# Which mutations help a helical minibinder hold an ESAT-6-like protein?

The target is an ESAT-6-like protein from Bacillota.

Target sequence: MARNIEVTPEMLTTAAASIESMAGDYKTQYETLYKETSSMASTWSGKDNQSYISQIEGFKDDLEKMYKLMGDYAEFLRTAAKAYQDTQDAVTTEAKNLLN

Starting binder sequence: DEKEIKKYMKKISKLISEAISLLEKIAEAVKNGSPDFFKYLKKFVKVYKKMMKYLKKLKDSIEKLQ

A model of the two together, with the target as the first chain:
Amino acid sequence: MARNIEVTPEMLTTAAASIESMAGDYKTQYETLYKETSSMASTWSGKDNQSYISQIEGFKDDLEKMYKLMGDYAEFLRTAAKAYQDTQDAVTTEAKNLLN
Amino acid sequence: DEKEIKKYMKKISKLISEAISLLEKIAEAVKNGSPDFFKYLKKFVKVYKKMMKYLKKLKDSIEKLQ
Repeated sequence: MARNIEVTPEMLTTAAASIESMAGDYKTQYETLYKETSSMASTWSGKDNQSYISQIEGFKDDLEKMYKLMGDYAEFLRTAAKAYQDTQDAVTTEAKNLLN
Repeated sequence: DEKEIKKYMKKISKLISEAISLLEKIAEAVKNGSPDFFKYLKKFVKVYKKMMKYLKKLKDSIEKLQ
């Protein structure tokens, strides 16, 4: 009897592509943000300005880590899609063998 | 101005934490063959869109300090 699975290799691959696209748009957006921050460093004055710039730059690291995580999970989904496909192929082959 | 920038940074940090949790749940659903995969993917997209919104608001707030 065929398994009743709602998740398919195609759906996993489509999700991976979607996450990759989202990661690219996200990267573009935070890169634009940090061009603006660089522009503004010269207009801020005083000791508080330096602390503030340091916090904003540290925040960039968090944004970059999220970008890399999105890429890692997209790769995971593509690997999982292959594993799902290989399992389906194995089940199909086993069914054919039983008919013989 | 400064309060708004800190507010948006905090909101984005919270959304990043939510996004990471959802990615982990997506991965677990995939490993288990669970249709919850679709639920968590949909939630992840919603969190992503909020992150994008607050990134724009943060950018706009920083621009106003010029």

Every structure and binding outcome described here was computed from structural models; none was measured in the lab.

## V30L and Q66N

The V30L, Q66N variant was built from the running best, here the starting design. Toward the target, it was predicted to be much the weaker binder, so the starting design stayed in place. Binder Val30, late in helix 1, touched the target's Leu12, Phe76 and Tyr84, and its backbone hydrogen-bonded to Tyr84. Gln66, in the C-terminal loop, rested on the target's Met40. The model gave no reliable placement for the variant, so there are no new contacts to compare. Perhaps the larger leucine crowded a spot that suited valine, though the pair doesn't separate the two mutations.

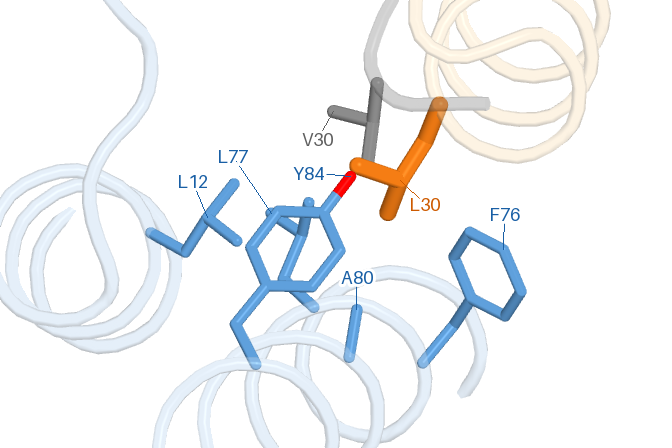
Close-up of V30L, with the old side chain in gray, the new one in orange and the target's Leu12, Phe76, Leu77, Ala80 and Tyr84 in blue. These views use one predicted model apiece and draw its polar contacts as dashes; the description keeps to bonds found in a majority of the models.

## F44L and L58Q

Relative to the running best, F44L with L58Q made the modelled interaction with the target much weaker, and the mutations were dropped. Both residues sit in helix 2 of the binder. Phe44 lay against the target's Met22, Met66 and Met70, while Leu58 met Leu33 and Phe59. Once again the binding arrangement couldn't be predicted with confidence. A likely reason is lost greasy contact: one mutation removed an aromatic ring, and the other put a polar side chain among hydrophobic neighbors.

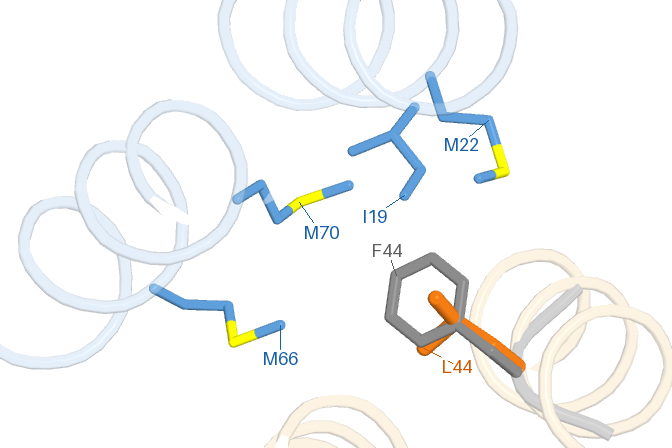
Close-up of F44L, with the target's Ile19, Met22, Met66 and Met70.

## I16W and Y48Q

With I16W and Y48Q present, the binder's hold on the target was predicted to loosen badly, so the running best was unchanged. Ile16, in helix 1, touched the target's Met66. Tyr48, in helix 2, covered Met22 and Met70, and its side chain hydrogen-bonded to the backbone of Met22. No trustworthy pose came out of the prediction. Glutamine can still hydrogen-bond but has no aromatic ring, and tryptophan is much bulkier than isoleucine; either change could have hurt.

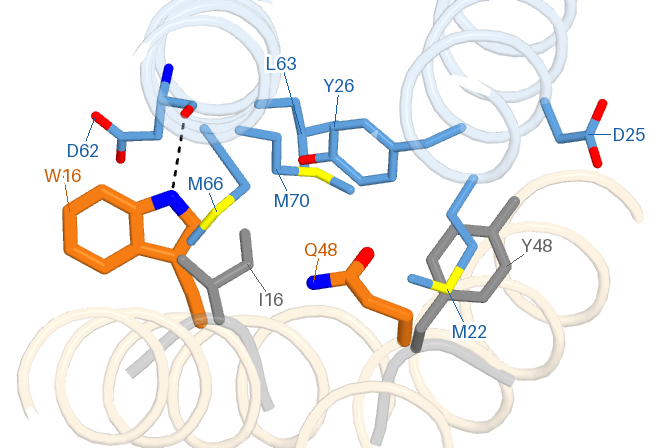
Close-up of Y48Q and I16W, with the target's Met22, Asp25, Tyr26, Asp62, Leu63, Met66 and Met70.

## V30I and S34T

The V30I, S34T variant was built from the running best, still the starting design. Toward the target, it was expected to be far the weaker binder, and it was not kept. Val30 held the position described earlier, by the target's Leu12, Phe76 and Tyr84. Ser34, in the loop between the helices, only grazed the target's Val7. The new side chains had no dependable modelled position. Isoleucine is just one carbon larger than valine, so tight space around position 30 is a plausible explanation, but S34T can't be ruled out.

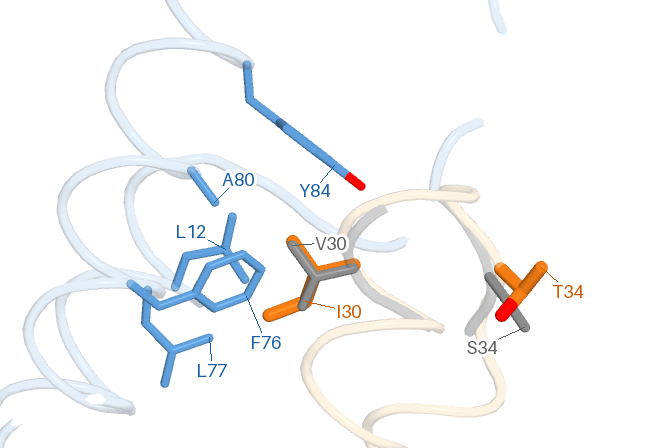
Close-up of V30I and S34T, the variant laid onto the earlier design's pose, with the target's Leu12, Phe76, Leu77, Ala80 and Tyr84.

## L23I and V45H

Relative to the running best, L23I plus V45H made the predicted interaction with the target much weaker, and neither mutation went forward. Leu23, in helix 1, touched the target's Tyr73; Val45, in helix 2, touched Met22. The model couldn't settle on how this variant would dock. The more suspicious change is V45H, since histidine is polar and the methionine it would face is not. That remains a guess, because L23I came along with it.

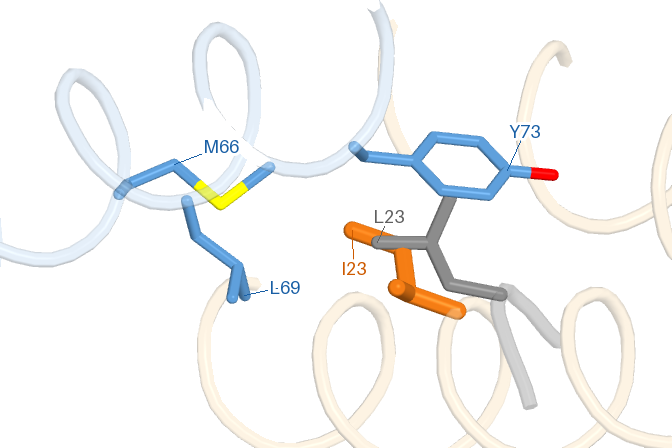
Close-up of L23I, with the target's Met66, Leu69 and Tyr73.

## K56G and Q66N

With K56G and Q66N present, the binder's hold on the target was predicted to tighten, and this variant became the running best. Lys56, in helix 2, had only a marginal contact with the target's Gln29, and Gly56 was no different. At the C-terminal loop, Asn66 kept Met40, added Ser39, and its side chain hydrogen-bonded to the backbone of Glu36. Elsewhere, the binder's Leu41 gained Ala15 while Leu55 lost Leu63. The new polar contact at position 66 may explain the gain, though K56G was never tested apart from it.

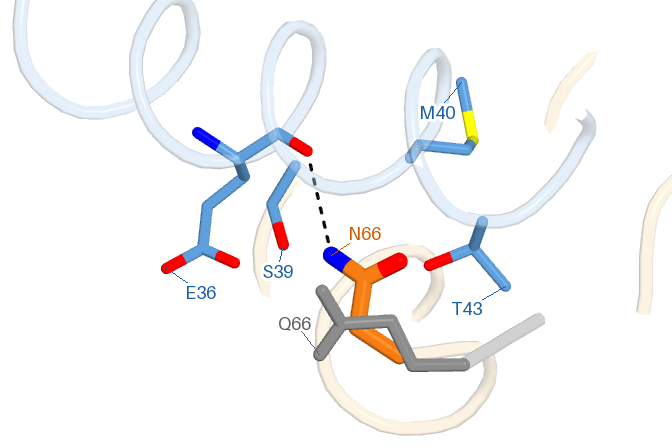
Close-up of Q66N, with the target's Glu36, Ser39, Met40 and Thr43.

## E2W and P35L

The E2W, P35L variant was built from the running best. Toward the target, it was predicted to be the stronger binder, so both mutations were carried forward. Glu2, near the start of helix 1, had made only slight contact with the target's Trp44 and Tyr52; Trp2 lay firmly against both and reached Ile56. Pro35, at the start of helix 2, had brushed Ile5; Leu35 covered Ile5 and Glu6. A few contacts from the binder's Met9 and Phe38 disappeared. The likely benefit was more hydrophobic and aromatic surface at two edges that had been underused.

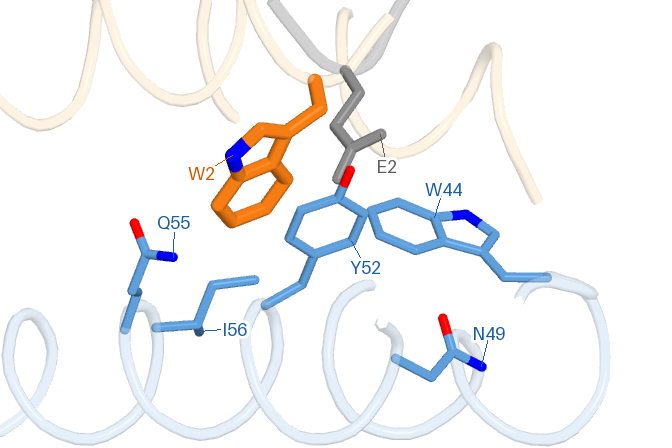
Close-up of E2W, with the target's Trp44, Asn49, Tyr52, Gln55 and Ile56.

## I12T and F44Q

Relative to the running best, I12T with F44Q made the modelled interaction with the target far weaker, so both were discarded. Ile12, in helix 1, touched the target's Phe59, and Phe44 sat among Met22, Met66 and Met70. The prediction offered no reliable pose to inspect. Both mutations swapped a hydrophobic side chain for a polar one facing greasy target residues, which is the probable cause.

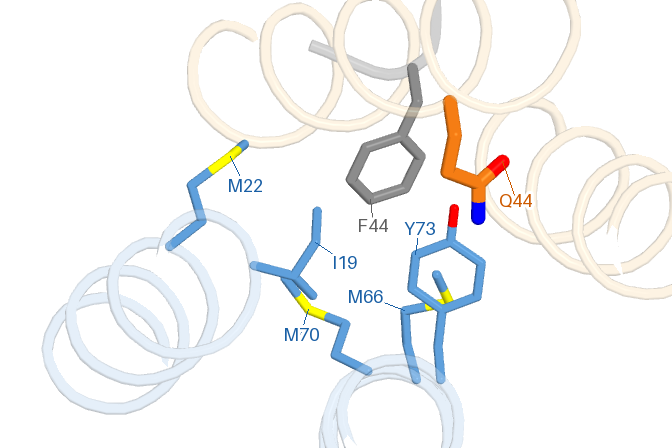
Close-up of F44Q, with the target's Ile19, Met22, Met66, Met70 and Tyr73.

## M9E and N66D

With M9E and N66D present, the binder's hold on the target was predicted to loosen severely, and the running best stood. Met9, in helix 1, had covered the target's Ile56 and Phe59; Glu9 kept only Phe59. Asn66 had hydrogen bonds to Glu36, including its backbone, and Asp66 lost them, keeping faint contact with Met40 and Trp44. Charge offers a sensible reading: M9E put a negative group on a hydrophobic patch, and N66D put one near the target's own Glu36.

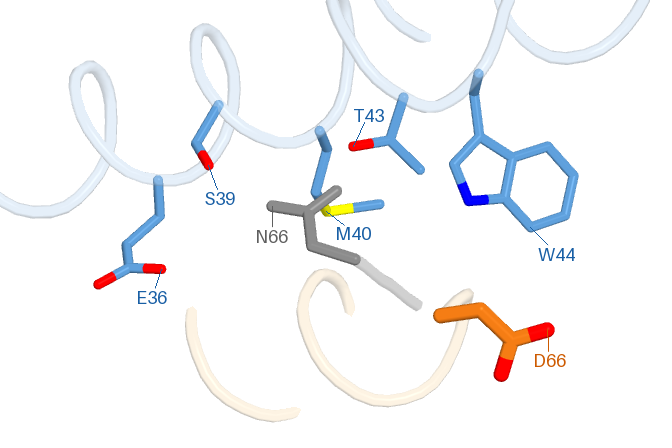
Close-up of N66D, with the target's Glu36, Ser39, Met40, Thr43 and Trp44.

## I20F and M52L

The I20F, M52L variant was built from the running best. Toward the target, it was predicted to be the weaker binder, and it was set aside. Phe20, in helix 1, still touched the target's Leu69, as Ile20 had. Leu52, in helix 2, kept Tyr26, Gln29 and the backbone hydrogen bond to Gln29, but lost Asp25. The binder's Phe44 also lost Met66, while Lys59 gained a salt bridge with Glu36. With gains and losses this mixed, the contacts don't clearly explain the drop.

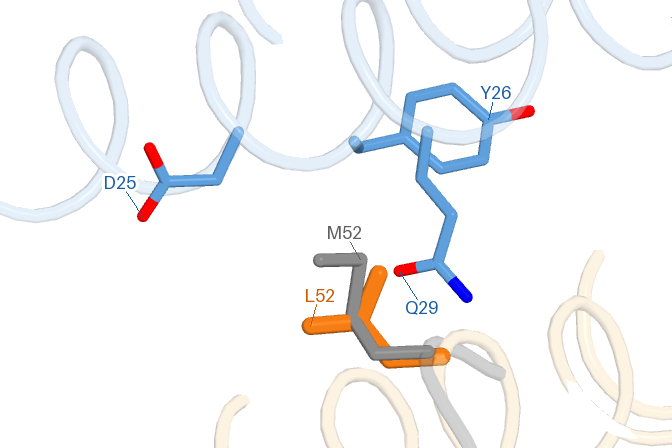
Close-up of M52L, with the target's Asp25, Tyr26 and Gln29.

## V30L and L65G

Relative to the running best, V30L with L65G made the predicted interaction with the target much weaker, so neither was kept. Leu30 held on to every contact Val30 had: Leu12, Phe76 and the backbone hydrogen bond to Tyr84. Leu65, near the end of helix 2, had covered the target's Trp44 and hydrogen-bonded to it through its backbone; Gly65 hardly reached it. Losing that hydrophobic side chain probably contributed, but the binder's Ala27, Lys31 and Leu35 each lost a contact too.

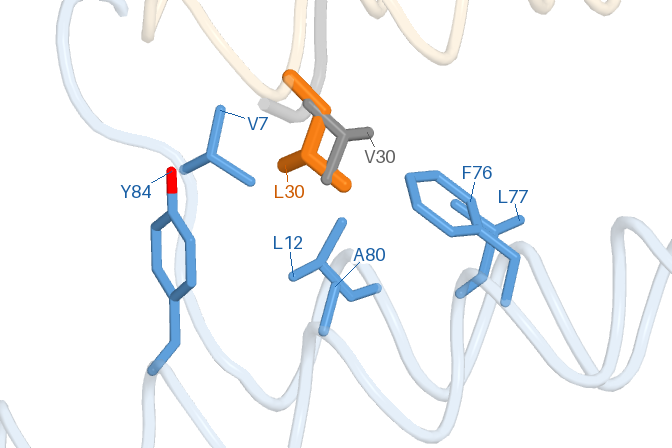
Close-up of V30L, with the target's Val7, Leu12, Phe76, Leu77, Ala80 and Tyr84.

## I16F and V30I

With I16F and V30I present, the binder's hold on the target was expected to loosen greatly, and the running best didn't change. Phe16 touched the same target residues as Ile16: Asp62, Leu63 and Met66. Ile30 kept Leu12 and the backbone hydrogen bond to Tyr84 but traded Phe76 for Leu77. Nearby, the binder's Ala19, Ala27 and Lys31 lost contacts with Met66, Tyr73 and Phe76. One inference is that the larger side chains disturbed the fit of helix 1.

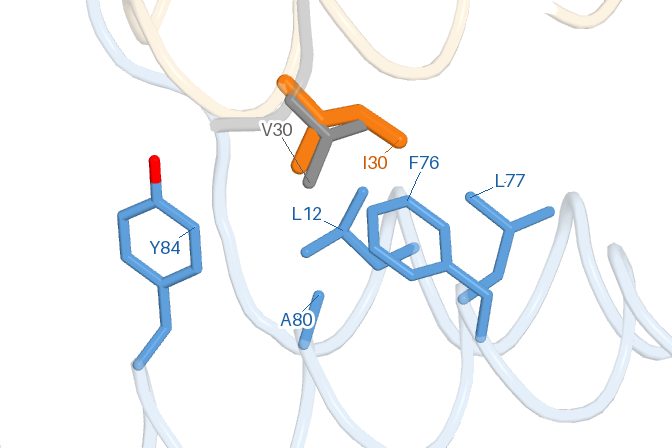
Close-up of V30I, with the target's Leu12, Phe76, Leu77, Ala80 and Tyr84.

## L58F and N66S

The L58F, N66S variant was built from the running best. Toward the target, it was predicted to be by far the weaker binder, and it was rejected. The whole pose shifted. Leu58 had met the target's Leu33 and Phe59, whereas Phe58 ended up against Tyr73, Phe76 and Leu77. Ser66 had no lasting contact, so the hydrogen bonds to Glu36 were gone. Phenylalanine may simply have been too big for leucine's place, though the shift makes blame hard to assign.

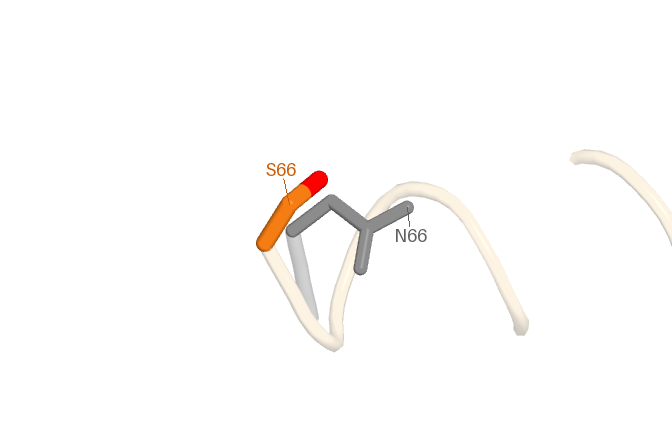
Close-up of N66S, the old binder laid onto the new pose, with no target residue close enough to be drawn.

## E63N and N66Y

Relative to the running best, E63N with N66Y made the modelled interaction with the target neither stronger nor weaker, so the running best was retained. Glu63, in helix 2, had sat uncomfortably near the target's Glu36, like charge to like charge; Asn63 removed that clash and most of the contact. Tyr66 kept Met40 but lost the hydrogen bonds to Glu36. The binder's Lys59 gained a salt bridge with Glu36. These gains and losses plausibly cancelled out.

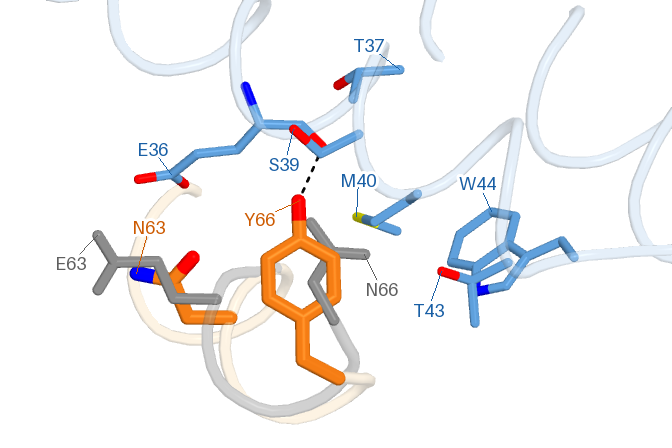
Close-up of N66Y and E63N, with the target's Glu36, Thr37, Ser39, Met40, Thr43 and Trp44.

## I16Q and K59R

With I16Q and K59R present, the binder's hold on the target was predicted to tighten, and the variant became the running best. Gln16 gave up Asp62 and Leu63 but kept Met66 and hydrogen-bonded to the target's Tyr26. Arg59, in helix 2, kept Thr32, added Leu33 and formed a salt bridge with Glu36. Asn66 lost a hydrogen bond to Glu36 in the process. New polar and charged pairings probably outweighed the losses, but the two mutations weren't separated.

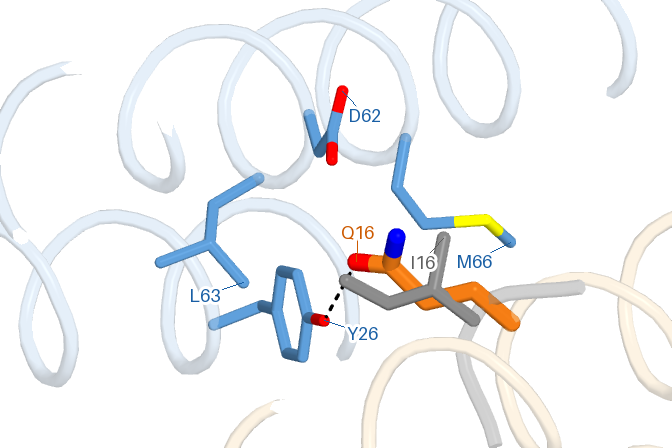
Close-up of I16Q, with the target's Tyr26, Asp62, Leu63 and Met66.

## L23A and L55I

The L23A, L55I variant was built from the running best. Toward the target, it was predicted to be the weaker binder, and it was not adopted. Ala23 still touched the target's Tyr73, but with a much smaller side chain. Ile55, in helix 2, kept Tyr26 and Gln29 and lost Leu63. The binder's Ile20 lost Met66 while Phe44 gained it. Reduced hydrophobic contact is the likeliest reason.

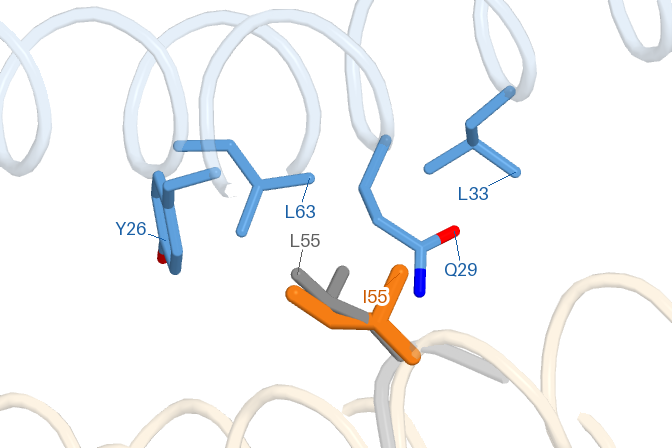
Close-up of L55I, with the target's Tyr26, Gln29, Leu33 and Leu63.

## K6F and Y8N

Relative to the running best, K6F with Y8N made the predicted interaction with the target neither stronger nor weaker, so the mutations weren't carried forward. Phe6, in helix 1, settled against the target's Tyr52 and Gln55, where Lys6 had only skimmed Gln55. Position 8 had no lasting target contact before or after. The binder's Ile62 swapped Met40 and Ile56 for Trp44, which may have offset the new aromatic contact.

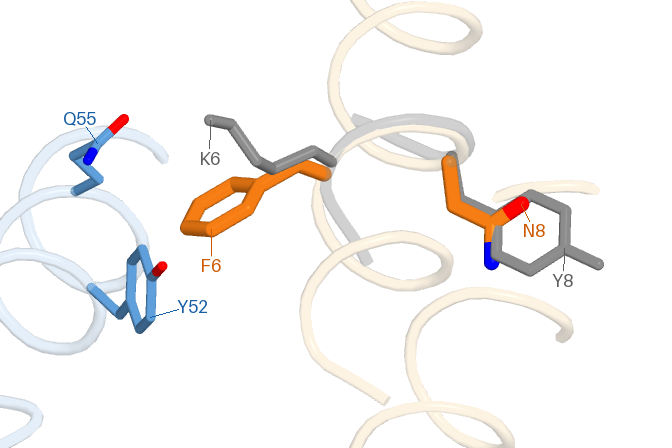
Close-up of K6F and Y8N, with the target's Tyr52 and Gln55.

## The overall best

The best design overall was the I16Q, K59R variant, which also carried K56G, Q66N, E2W and P35L. It was predicted to bind far more strongly than the starting design.

Final binder sequence: DWKEIKKYMKKISKLQSEAISLLEKIAEAVKNGSLDFFKYLKKFVKVYKKMMKYLGKLRDSIEKLN

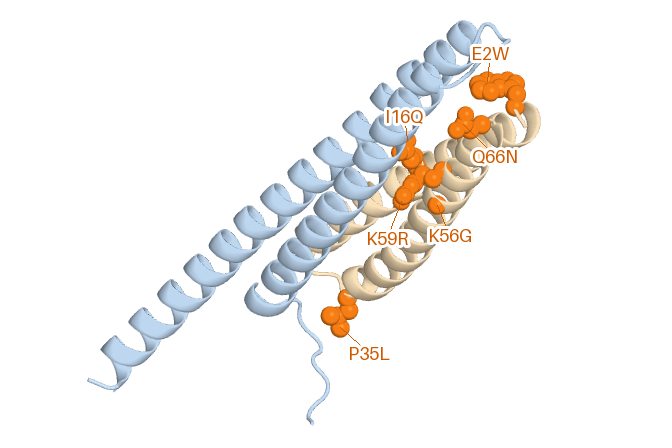
The whole final complex, target in pale blue and binder in pale orange, with the side chains that differ from the start as orange spheres.

## What this target wants from a binder

The predictions favor a broad hydrophobic face on both helices. In helix 1, Met9, Ile12, Leu23 and Val30 cover the target's Ile56, Phe59, Tyr73, Phe76 and Leu12. In helix 2, Phe44, Tyr48, Met52, Leu55, Leu58 and Leu65 run from Met22 through Tyr26 to Met40 and Trp44. Every variant that altered one of these residues was predicted to be weaker. Each carried a second mutation, though, so no single position is proven essential.

Position 30 is best left as valine: leucine and isoleucine each failed twice, with different partners. Position 58 favors leucine over glutamine or phenylalanine, and position 44 favors phenylalanine over leucine or glutamine.

The edges leave more room for gains. Tryptophan at position 2 and leucine at 35 appeared together in an improved design, as did glutamine at 16 and arginine at 59, the latter pairing with the target's Glu36. Tryptophan and phenylalanine at 16 came only with large losses. At position 66, asparagine suits the loop; tyrosine was tolerated alongside E63N, while aspartate and serine appeared only in much weaker variants.

What to avoid, on these predictions, is polar or charged side chains facing the greasy patches, extra negative charge near Glu36, and bulkier replacements where the fit already looks close.